# Substitutions in a nanobody against a DUF4365 domain-containing protein

The target was a DUF4365 domain-containing protein from Pseudomonadota.

Target sequence: MDLAQQKEQFSVAYIKAIAAQAGLNNAHPSVDDDSIDLELIGKDFKGILRNPKIELQLKCTSRDLLNGNVIKFPLSLKNYNDLRGDNVLCPRYLAVLVIPENVQDWVEYKDEELILRNSCYWVSIRNHPKTYNKTKVTVDIPLKQRLTKETLVELMTLASKGEYL

Starting nanobody sequence: QVQLAESGGGLVQAGGSLRLSCAASGRISNFKAMGWFRQAPGKERDFVAGIEIKDDSTYYADSVKGRFTITRDNYKNTLYLQMDSLKPEDTAVYYCKGLAFLPGGSGLLPVWGQGTLVTVSS

Modelled complex:
Amino acid sequence: MDLAQQKEQFSVAYIKAIAAQAGLNNAHPSVDDDSIDLELIGKDFKGILRNPKIELQLKCTSRDLLNGNVIKFPLSLKNYNDLRGDNVLCPRYLAVLVIPENVQDWVEYKDEELILRNSCYWVSIRNHPKTYNKTKVTVDIPLKQRLTKETLVELMTLASKGEYL
Amino acid sequence: QVQLAESGGGLVQAGGSLRLSCAASGRISNFKAMGWFRQAPGKERDFVAGIEIKDDSTYYADSVKGRFTITRDNYKNTLYLQMDSLKPEDTAVYYCKGLAFLPGGSGLLPVWGQGTLVTVSS
């Protein structure tokens, strides 16, 4: 498994841990044709959809992309176009896991704790403009938008009401 | 482009009843789900009741459970909200919402009606 594959697997594991804490089920979509790595599934939410879904594109970076209060993340043109559309079955978000450069620092082992490093941040680029960039589009991911159990439940609640960010 | 239009709002005394209608310009079988929301003056728009079109599973906000009933009529392409035992705190603009399947099949379009005012006098 190369480093890029390790990053992909680590980001999936990171989100699944948070999703489990939130009581959310997960799946890799059997019809994954739109840059979606993970689907989170709610149960018994109070909205027009009792079992809402949200879909995530997962990215993982060890690069220092911070500029002020945002991460300036270079998203591929394909991912940008797949995530900015409003013609979707459920809400879609970009989630970027920031990790240490050295693989051995990704997980710290303590007697009573397992620490996954560092933090995951999310953004919606729904209805962002078409771009004429050739290969990549820089998107701003606010540091205040940390992906946690609480924010997953909030995004899922909005999805249950048919409200997309 | 499917449109939703609400009707049936009005003034009613506390303890009374109203039936709201939401007429769709197309077939409601083309919706994944439909529902009612309400917005009281100066407040956020809140969920009231929902129905999943495939199997008629219904859901209600705790504040209306037992008093309100959501139903649909596929022949008339109309969603209903029967509101019984009305209270002054039910006073709001009521909005119909649907999640319509897009043509060609893999997306949903959120669609809102324009709203109908319900006033419950004490």

All structures and binding outcomes described here were computed, and none was measured.

## K32R + S106L

The first mutant carried K32R in the nanobody's CDR1 and S106L in its CDR3, and it was predicted to bind better. The starting design had no reliable placement on the target. Now Arg32 rested against target Leu49, and the backbone of Leu106 hydrogen-bonded to the backbone of target Val88 and Leu89. Neither substitution could be credited alone. The mutant became the parent sequence, the best design so far and the basis for the next comparison.

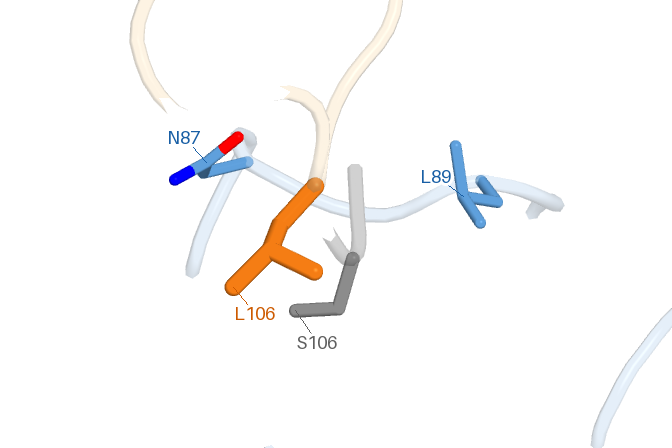
S106L is shown with target Asn87 and Leu89, with the old side chain gray, the new one orange and target residues blue. In every panel, a dashed line is a polar contact in that particular model; a bond that most other predictions lack is treated as absent in the text.

## F101Q + L108I

With F101Q + L108I in CDR3, the nanobody was predicted to bind far worse. In the parent sequence, Phe101 and Leu108 both lay against target Leu89, and Leu108 shared a backbone hydrogen bond with target Val88. The mutant had no dependable pose and was discarded. Polar glutamine may have covered Leu89 less well than an aromatic ring, although the paired change did not isolate that effect.

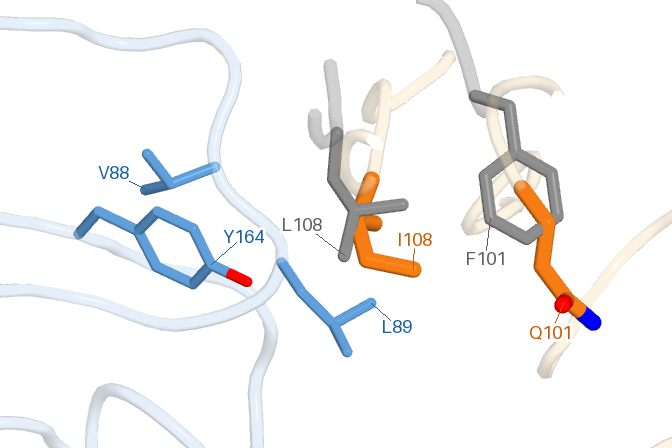
F101Q + L108I is shown with target Val88, Leu89 and Tyr164.

## R32K + F101G

Combining the CDR1 reversion R32K with F101G in CDR3 made predicted binding far worse. Arg32 had contacted target Leu49, and Phe101 target Leu89, but the mutant could not be placed with confidence. Glycine removes the ring and loosens the backbone, while lysine keeps the charge without arginine's flat guanidinium group. Either loss could have mattered, and neither substitution was kept.

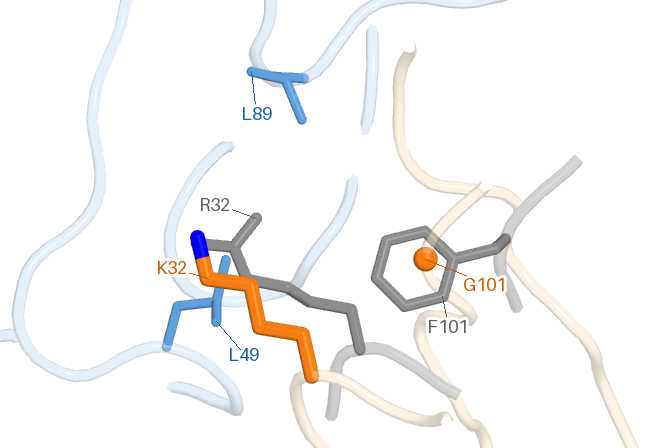
R32K + F101G is shown with target Leu49 and Leu89.

## G35K

The CDR1 mutant G35K was predicted to bind far worse than the parent sequence. Gly35 had only grazed target Ile48, yet with lysine there no convincing complex emerged. Glycine may have been useful for the room it left for Ile48, which a long, charged side chain would take up. Gly35 was retained.

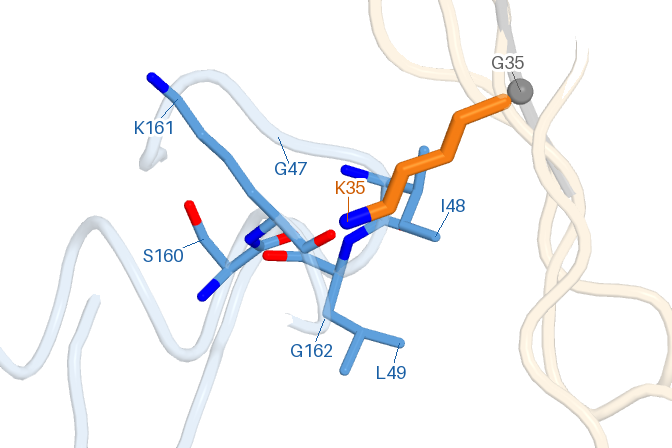
G35K is overlaid on the parent's pose, with target Gly47 to Leu49 and Ser160 to Gly162.

## G50M + L108Y

Predicted binding was far worse when G50M in CDR2 was paired with L108Y in CDR3. Gly50 had lightly touched target Ile48, while Leu108 had engaged the backbone of target Val88 and packed against Leu89. The mutant lacked a reliable pose and was dropped. Both substitutions added bulk, so crowding at either site was plausible.

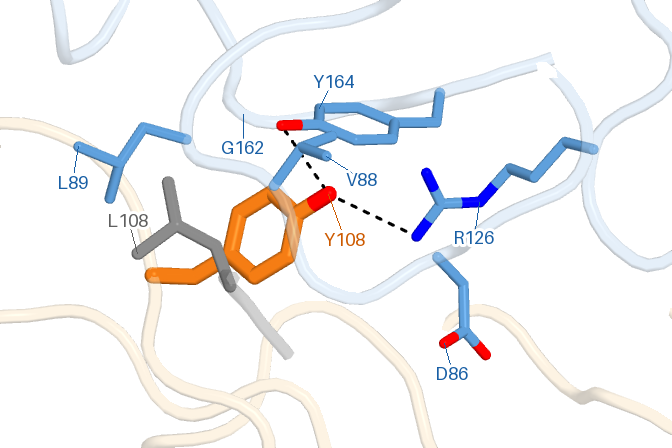
L108Y is shown with target residues including Val88, Leu89 and Tyr164.

## Y59R

The CDR2 substitution Y59R gave a mutant that was predicted to bind better. Tyr59 had packed against target Arg50, and Arg59 did the same, despite bringing a positive charge close to another. Arginines can stack through their guanidinium groups, which may have made the pairing tolerable, but these contacts did not explain the gain. Y59R entered the parent sequence.

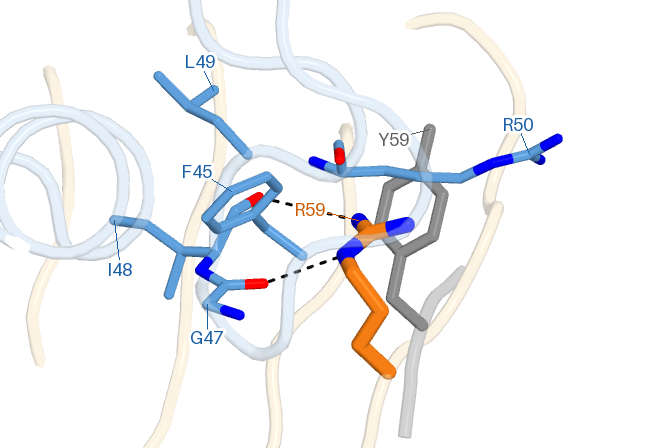
Y59R is shown with target Phe45 and Gly47 to Arg50.

## L108I

Made alone, L108I in CDR3 led to better predicted binding and was carried forward. In the current parent, Leu108 had only packed against target Leu89. Ile108 kept that contact, regained the backbone hydrogen bond to target Val88 and reached target Tyr164, against which nanobody Pro110 now settled too. Isoleucine branches closer to the backbone than leucine and may have steadied the loop. The result also cast suspicion on F101Q in the earlier pair, although the parent had since changed.

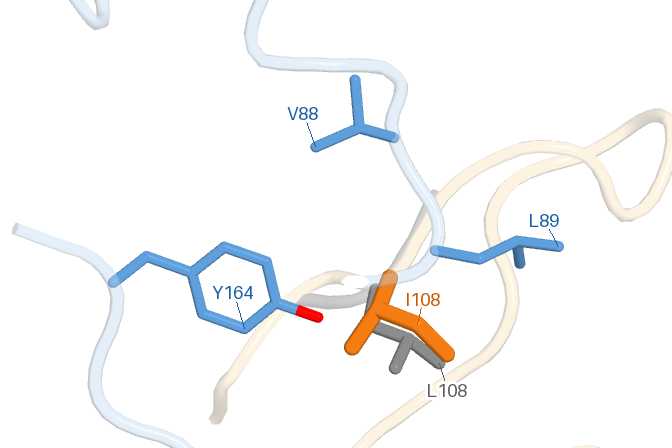
L108I is shown with target Val88, Leu89 and Tyr164.

## R59M + P110Y

A mutant bearing R59M in CDR2 and P110Y in CDR3 was predicted to bind far worse. In the parent sequence, Arg59 by now donated hydrogen bonds to the backbone of target Gly47 and Ile48 as well as lying against Arg50, and Pro110 met target Tyr164. Methionine's side chain cannot donate such bonds, and tyrosine lacks proline's compact, constraining ring. Either change might have explained why the mutant had no trustworthy pose, and both were discarded.

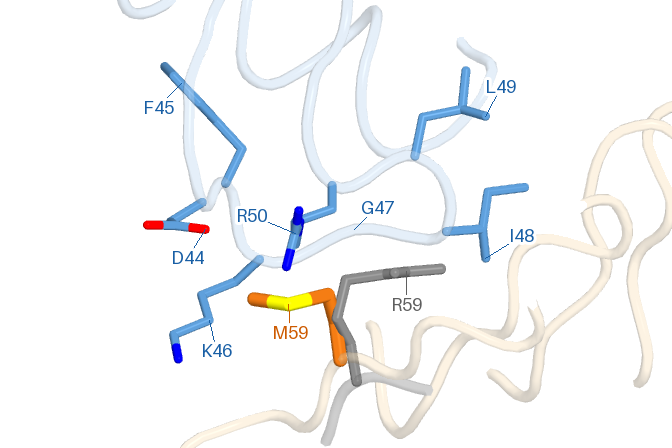
R59M is shown with target Asp44 to Arg50.

## A33M + M34F

The adjacent CDR1 substitutions A33M + M34F left predicted binding far worse. Ala33 had brushed target Ile48 and Leu49, and Met34 had brushed Ile48. With larger residues at both positions, the nanobody's placement became uncertain. The added volume may have crowded the target loop or disturbed the nanobody's own core, into which residue 34 usually points. The parent sequence stood.

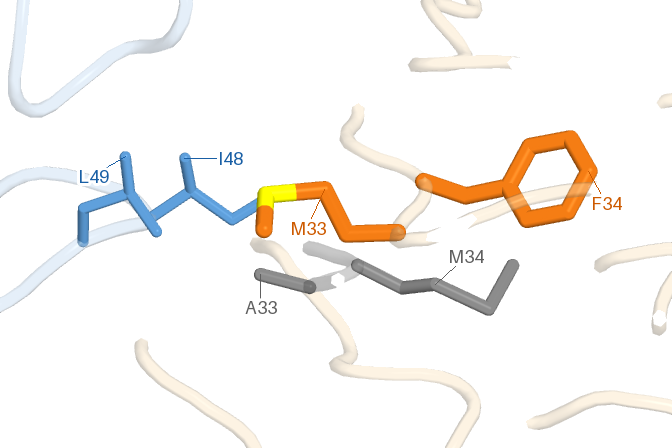
A33M + M34F is shown with target Ile48 and Leu49.

## R59Y

The CDR2 reversion R59Y was predicted to bind far worse, so arginine stayed. Tyr59 still lay against target Arg50 but lacked the hydrogen bonds to the backbone of target Gly47 and Ile48. Elsewhere, nanobody Lys97 lost its packing against target Gly162. Together with the earlier mutants at position 59, this suggested that arginine's bonds to the backbone outweighed the cost of a nearby like charge.

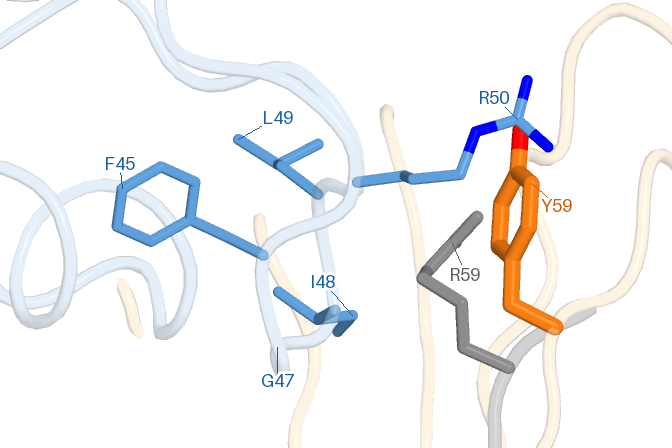
R59Y is shown with target Phe45 and Gly47 to Arg50.

## G35E

Placing glutamate in CDR1 through G35E resulted in far worse predicted binding, and the change was rejected. Where Gly35 had sat at the edge of target Ile48, the mutant offered no credible binding arrangement. Since positive and negative side chains had fared alike, the likely problem was size, or the burial of any charge beside a hydrophobic residue.

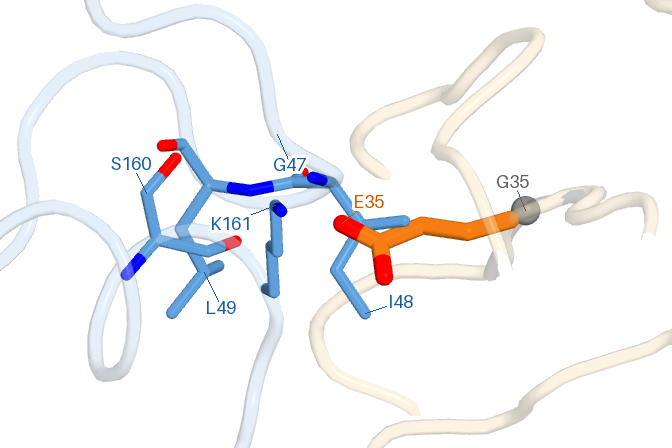
G35E is overlaid on the parent's pose, with target Gly47 to Leu49, Ser160 and Lys161.

## G107R

The CDR3 mutant G107R was predicted to bind far worse and was set aside. The backbone of Gly107 had hydrogen-bonded to target Asn87. Arg107 instead packed against Asn87 and formed a salt bridge with target Asp86. However, Phe101 lost contact with target Leu89, and Ile108 lost both its backbone bond to target Val88 and its packing against Tyr164. Glycine probably permitted a loop shape on which those neighbors depended, and a new salt bridge appeared to be poor compensation.

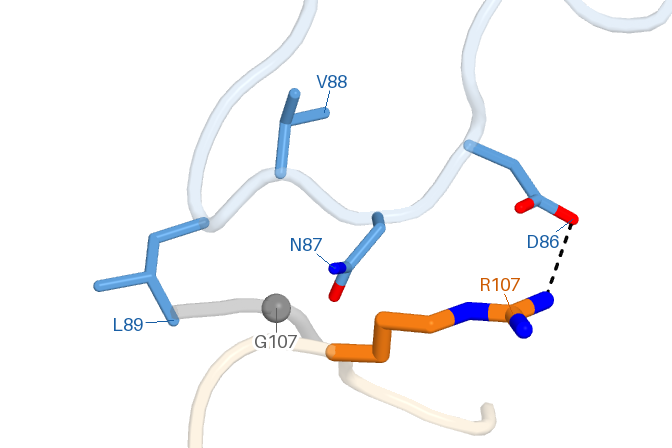
G107R is shown with target Asp86 to Leu89.

## E52L

With E52L in CDR2, predicted binding became far worse. Glu52 had rested against target Leu49 while hydrogen-bonding to the backbone of target Arg50. Leucine could in principle supply the packing, but its side chain cannot make that bond, and the mutant had no well-defined pose. The polar contact may therefore have helped to position CDR2. Glu52 was kept.

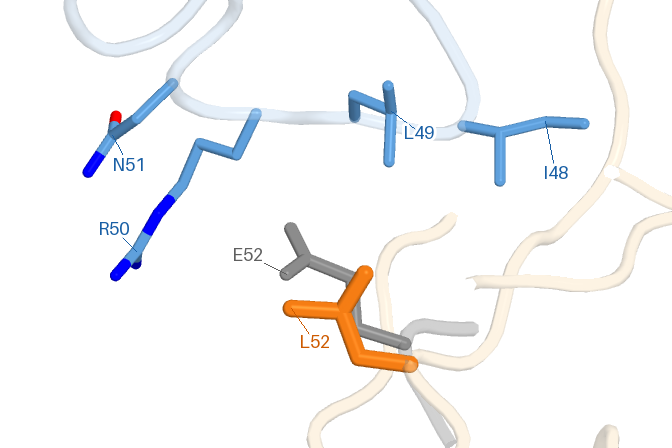
E52L is shown with target Ile48 to Asn51.

## I53W

The CDR2 mutant I53W was predicted to bind better and became the parent sequence. Neither Ile53 nor Trp53 touched the target consistently, so the contacts did not account for the improvement. The larger ring might have influenced the shape of the loop that carried Glu52, but this remained conjecture.

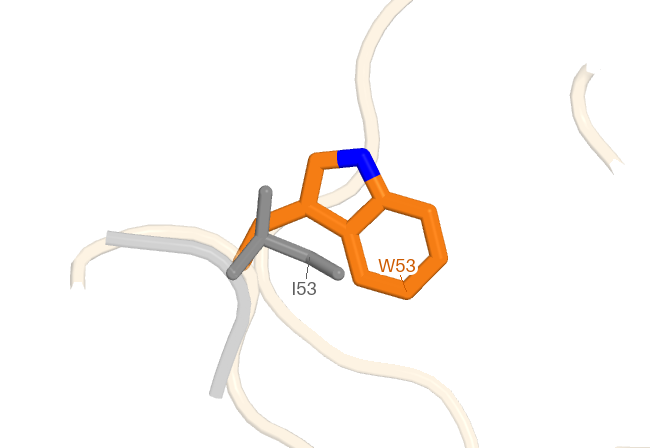
I53W is shown with no target residue near enough to be drawn.

## G50L

Introducing G50L into CDR2 produced far worse predicted binding, and the substitution was dropped. Gly50 had made only glancing contact with target Ile48, and the leucine mutant could not be positioned reliably. Unlike G50M, this change was made alone. Even a hydrophobic side chain was unwelcome beside hydrophobic Ile48, which pointed to a shortage of space.

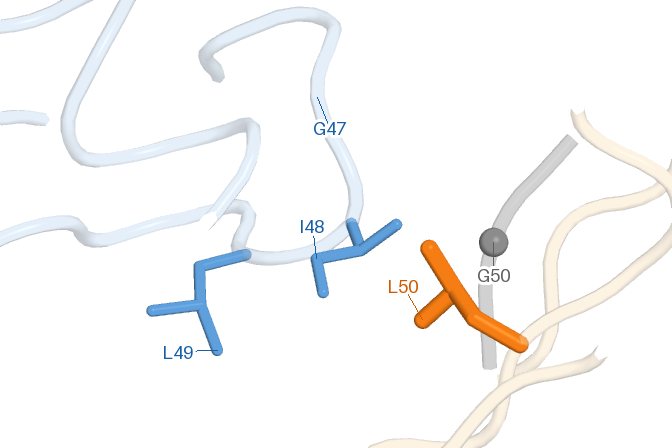
G50L is shown with target Gly47, Ile48 and Leu49.

## R32H + P110E

Together, R32H in CDR1 and P110E in CDR3 gave a mutant predicted to bind far worse. His32 kept the packing against target Leu49 but lacked the hydrogen bond that Arg32 made in this parent to the backbone of target Leu89. Pro110 had lain against target Tyr164, whereas Glu110 merely skimmed Gly162, Glu163 and Tyr164. Nanobody Lys97 also lost its salt bridge to target Glu163. Repulsion between the glutamates may have contributed, but the effects of the pair could not be separated. Neither was adopted.

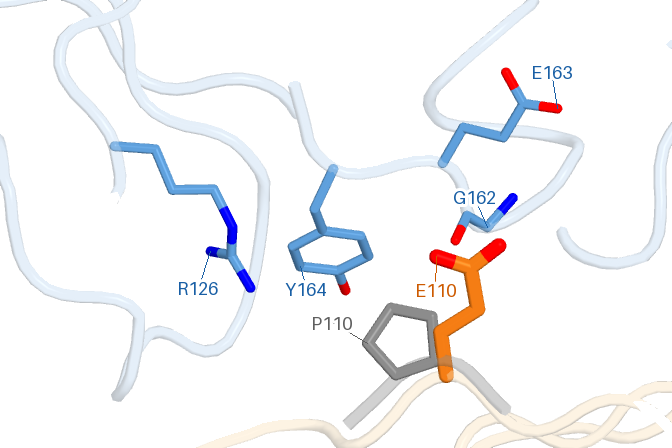
P110E is shown with target Arg126 and Gly162 to Tyr164.

## P110S

The CDR3 mutant P110S was predicted to bind worse, so proline remained. Ser110 gave up the packing against target Tyr164 and only grazed target Gly162. Losses spread further: nanobody Glu52 no longer packed against target Leu49, Leu102 left target Asn87, and Lys97 lost its salt bridge to target Glu163. Proline probably supplied both a nonpolar face for the tyrosine ring and a backbone constraint that helped to align other contacts.

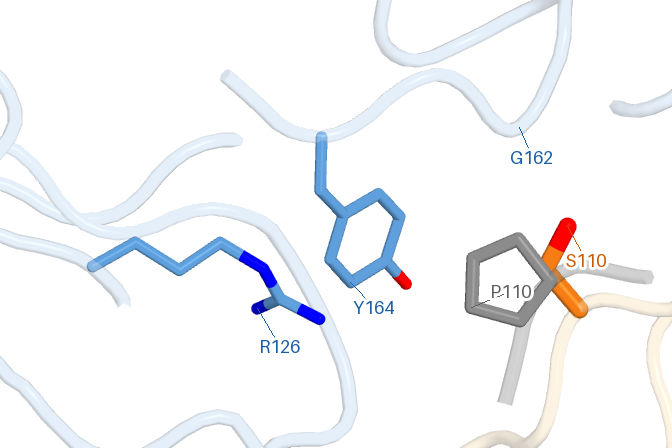
P110S is shown with target Arg126, Gly162 and Tyr164.

## K32R + I53W + Y59R + S106L + L108I

The best design overall carried these five substitutions. It was predicted to bind far better than the starting nanobody, although confidence in its modelled interface was only moderate.

Final nanobody sequence: QVQLAESGGGLVQAGGSLRLSCAASGRISNFRAMGWFRQAPGKERDFVAGIEWKDDSTRYADSVKGRFTITRDNYKNTLYLQMDSLKPEDTAVYYCKGLAFLPGGLGILPVWGQGTLVTVSS

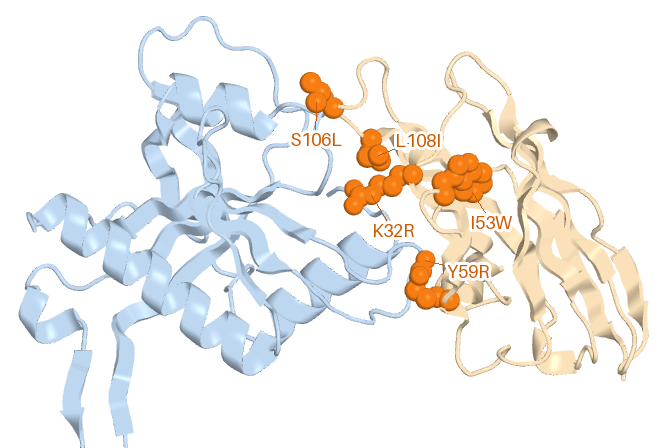
The final complex is shown with the target pale blue, the nanobody pale orange and the side chains that differ from the start as orange spheres.

## What the predictions favored against this target

At the target loop from Lys46 to Arg50, the predictions favored nanobody side chains that combined packing with hydrogen bonds to exposed backbone, namely Arg59 and Glu52. Arg32 similarly linked target Leu49 to the backbone of target Leu89. In the framework, the aromatic Phe37 and Phe47 lay against target Ile48, and Asp62 formed a salt bridge with target Lys46, though these positions were never varied.

At target Asn87 to Leu89 and Lys161 to Tyr164, the predictions favored a largely nonpolar CDR3 with backbone available for bonding: aromatic Phe101, flexible Gly107, branched Ile108 and rigid Pro110. Leu99 and Leu102 added packing, and Lys97 paired with target Glu163, but these too went untested. Trp53 in CDR2 was preferred without any steady contact.

The changes to avoid, according to the predictions, were bulky replacements for nanobody Gly35, Gly50 or Gly107, joint enlargement of residues 33 and 34, and loss of the hydrogen bonds made by Glu52 or Arg59. Replacing Pro110 was also disfavored, as were both mutants that removed the ring of Phe101.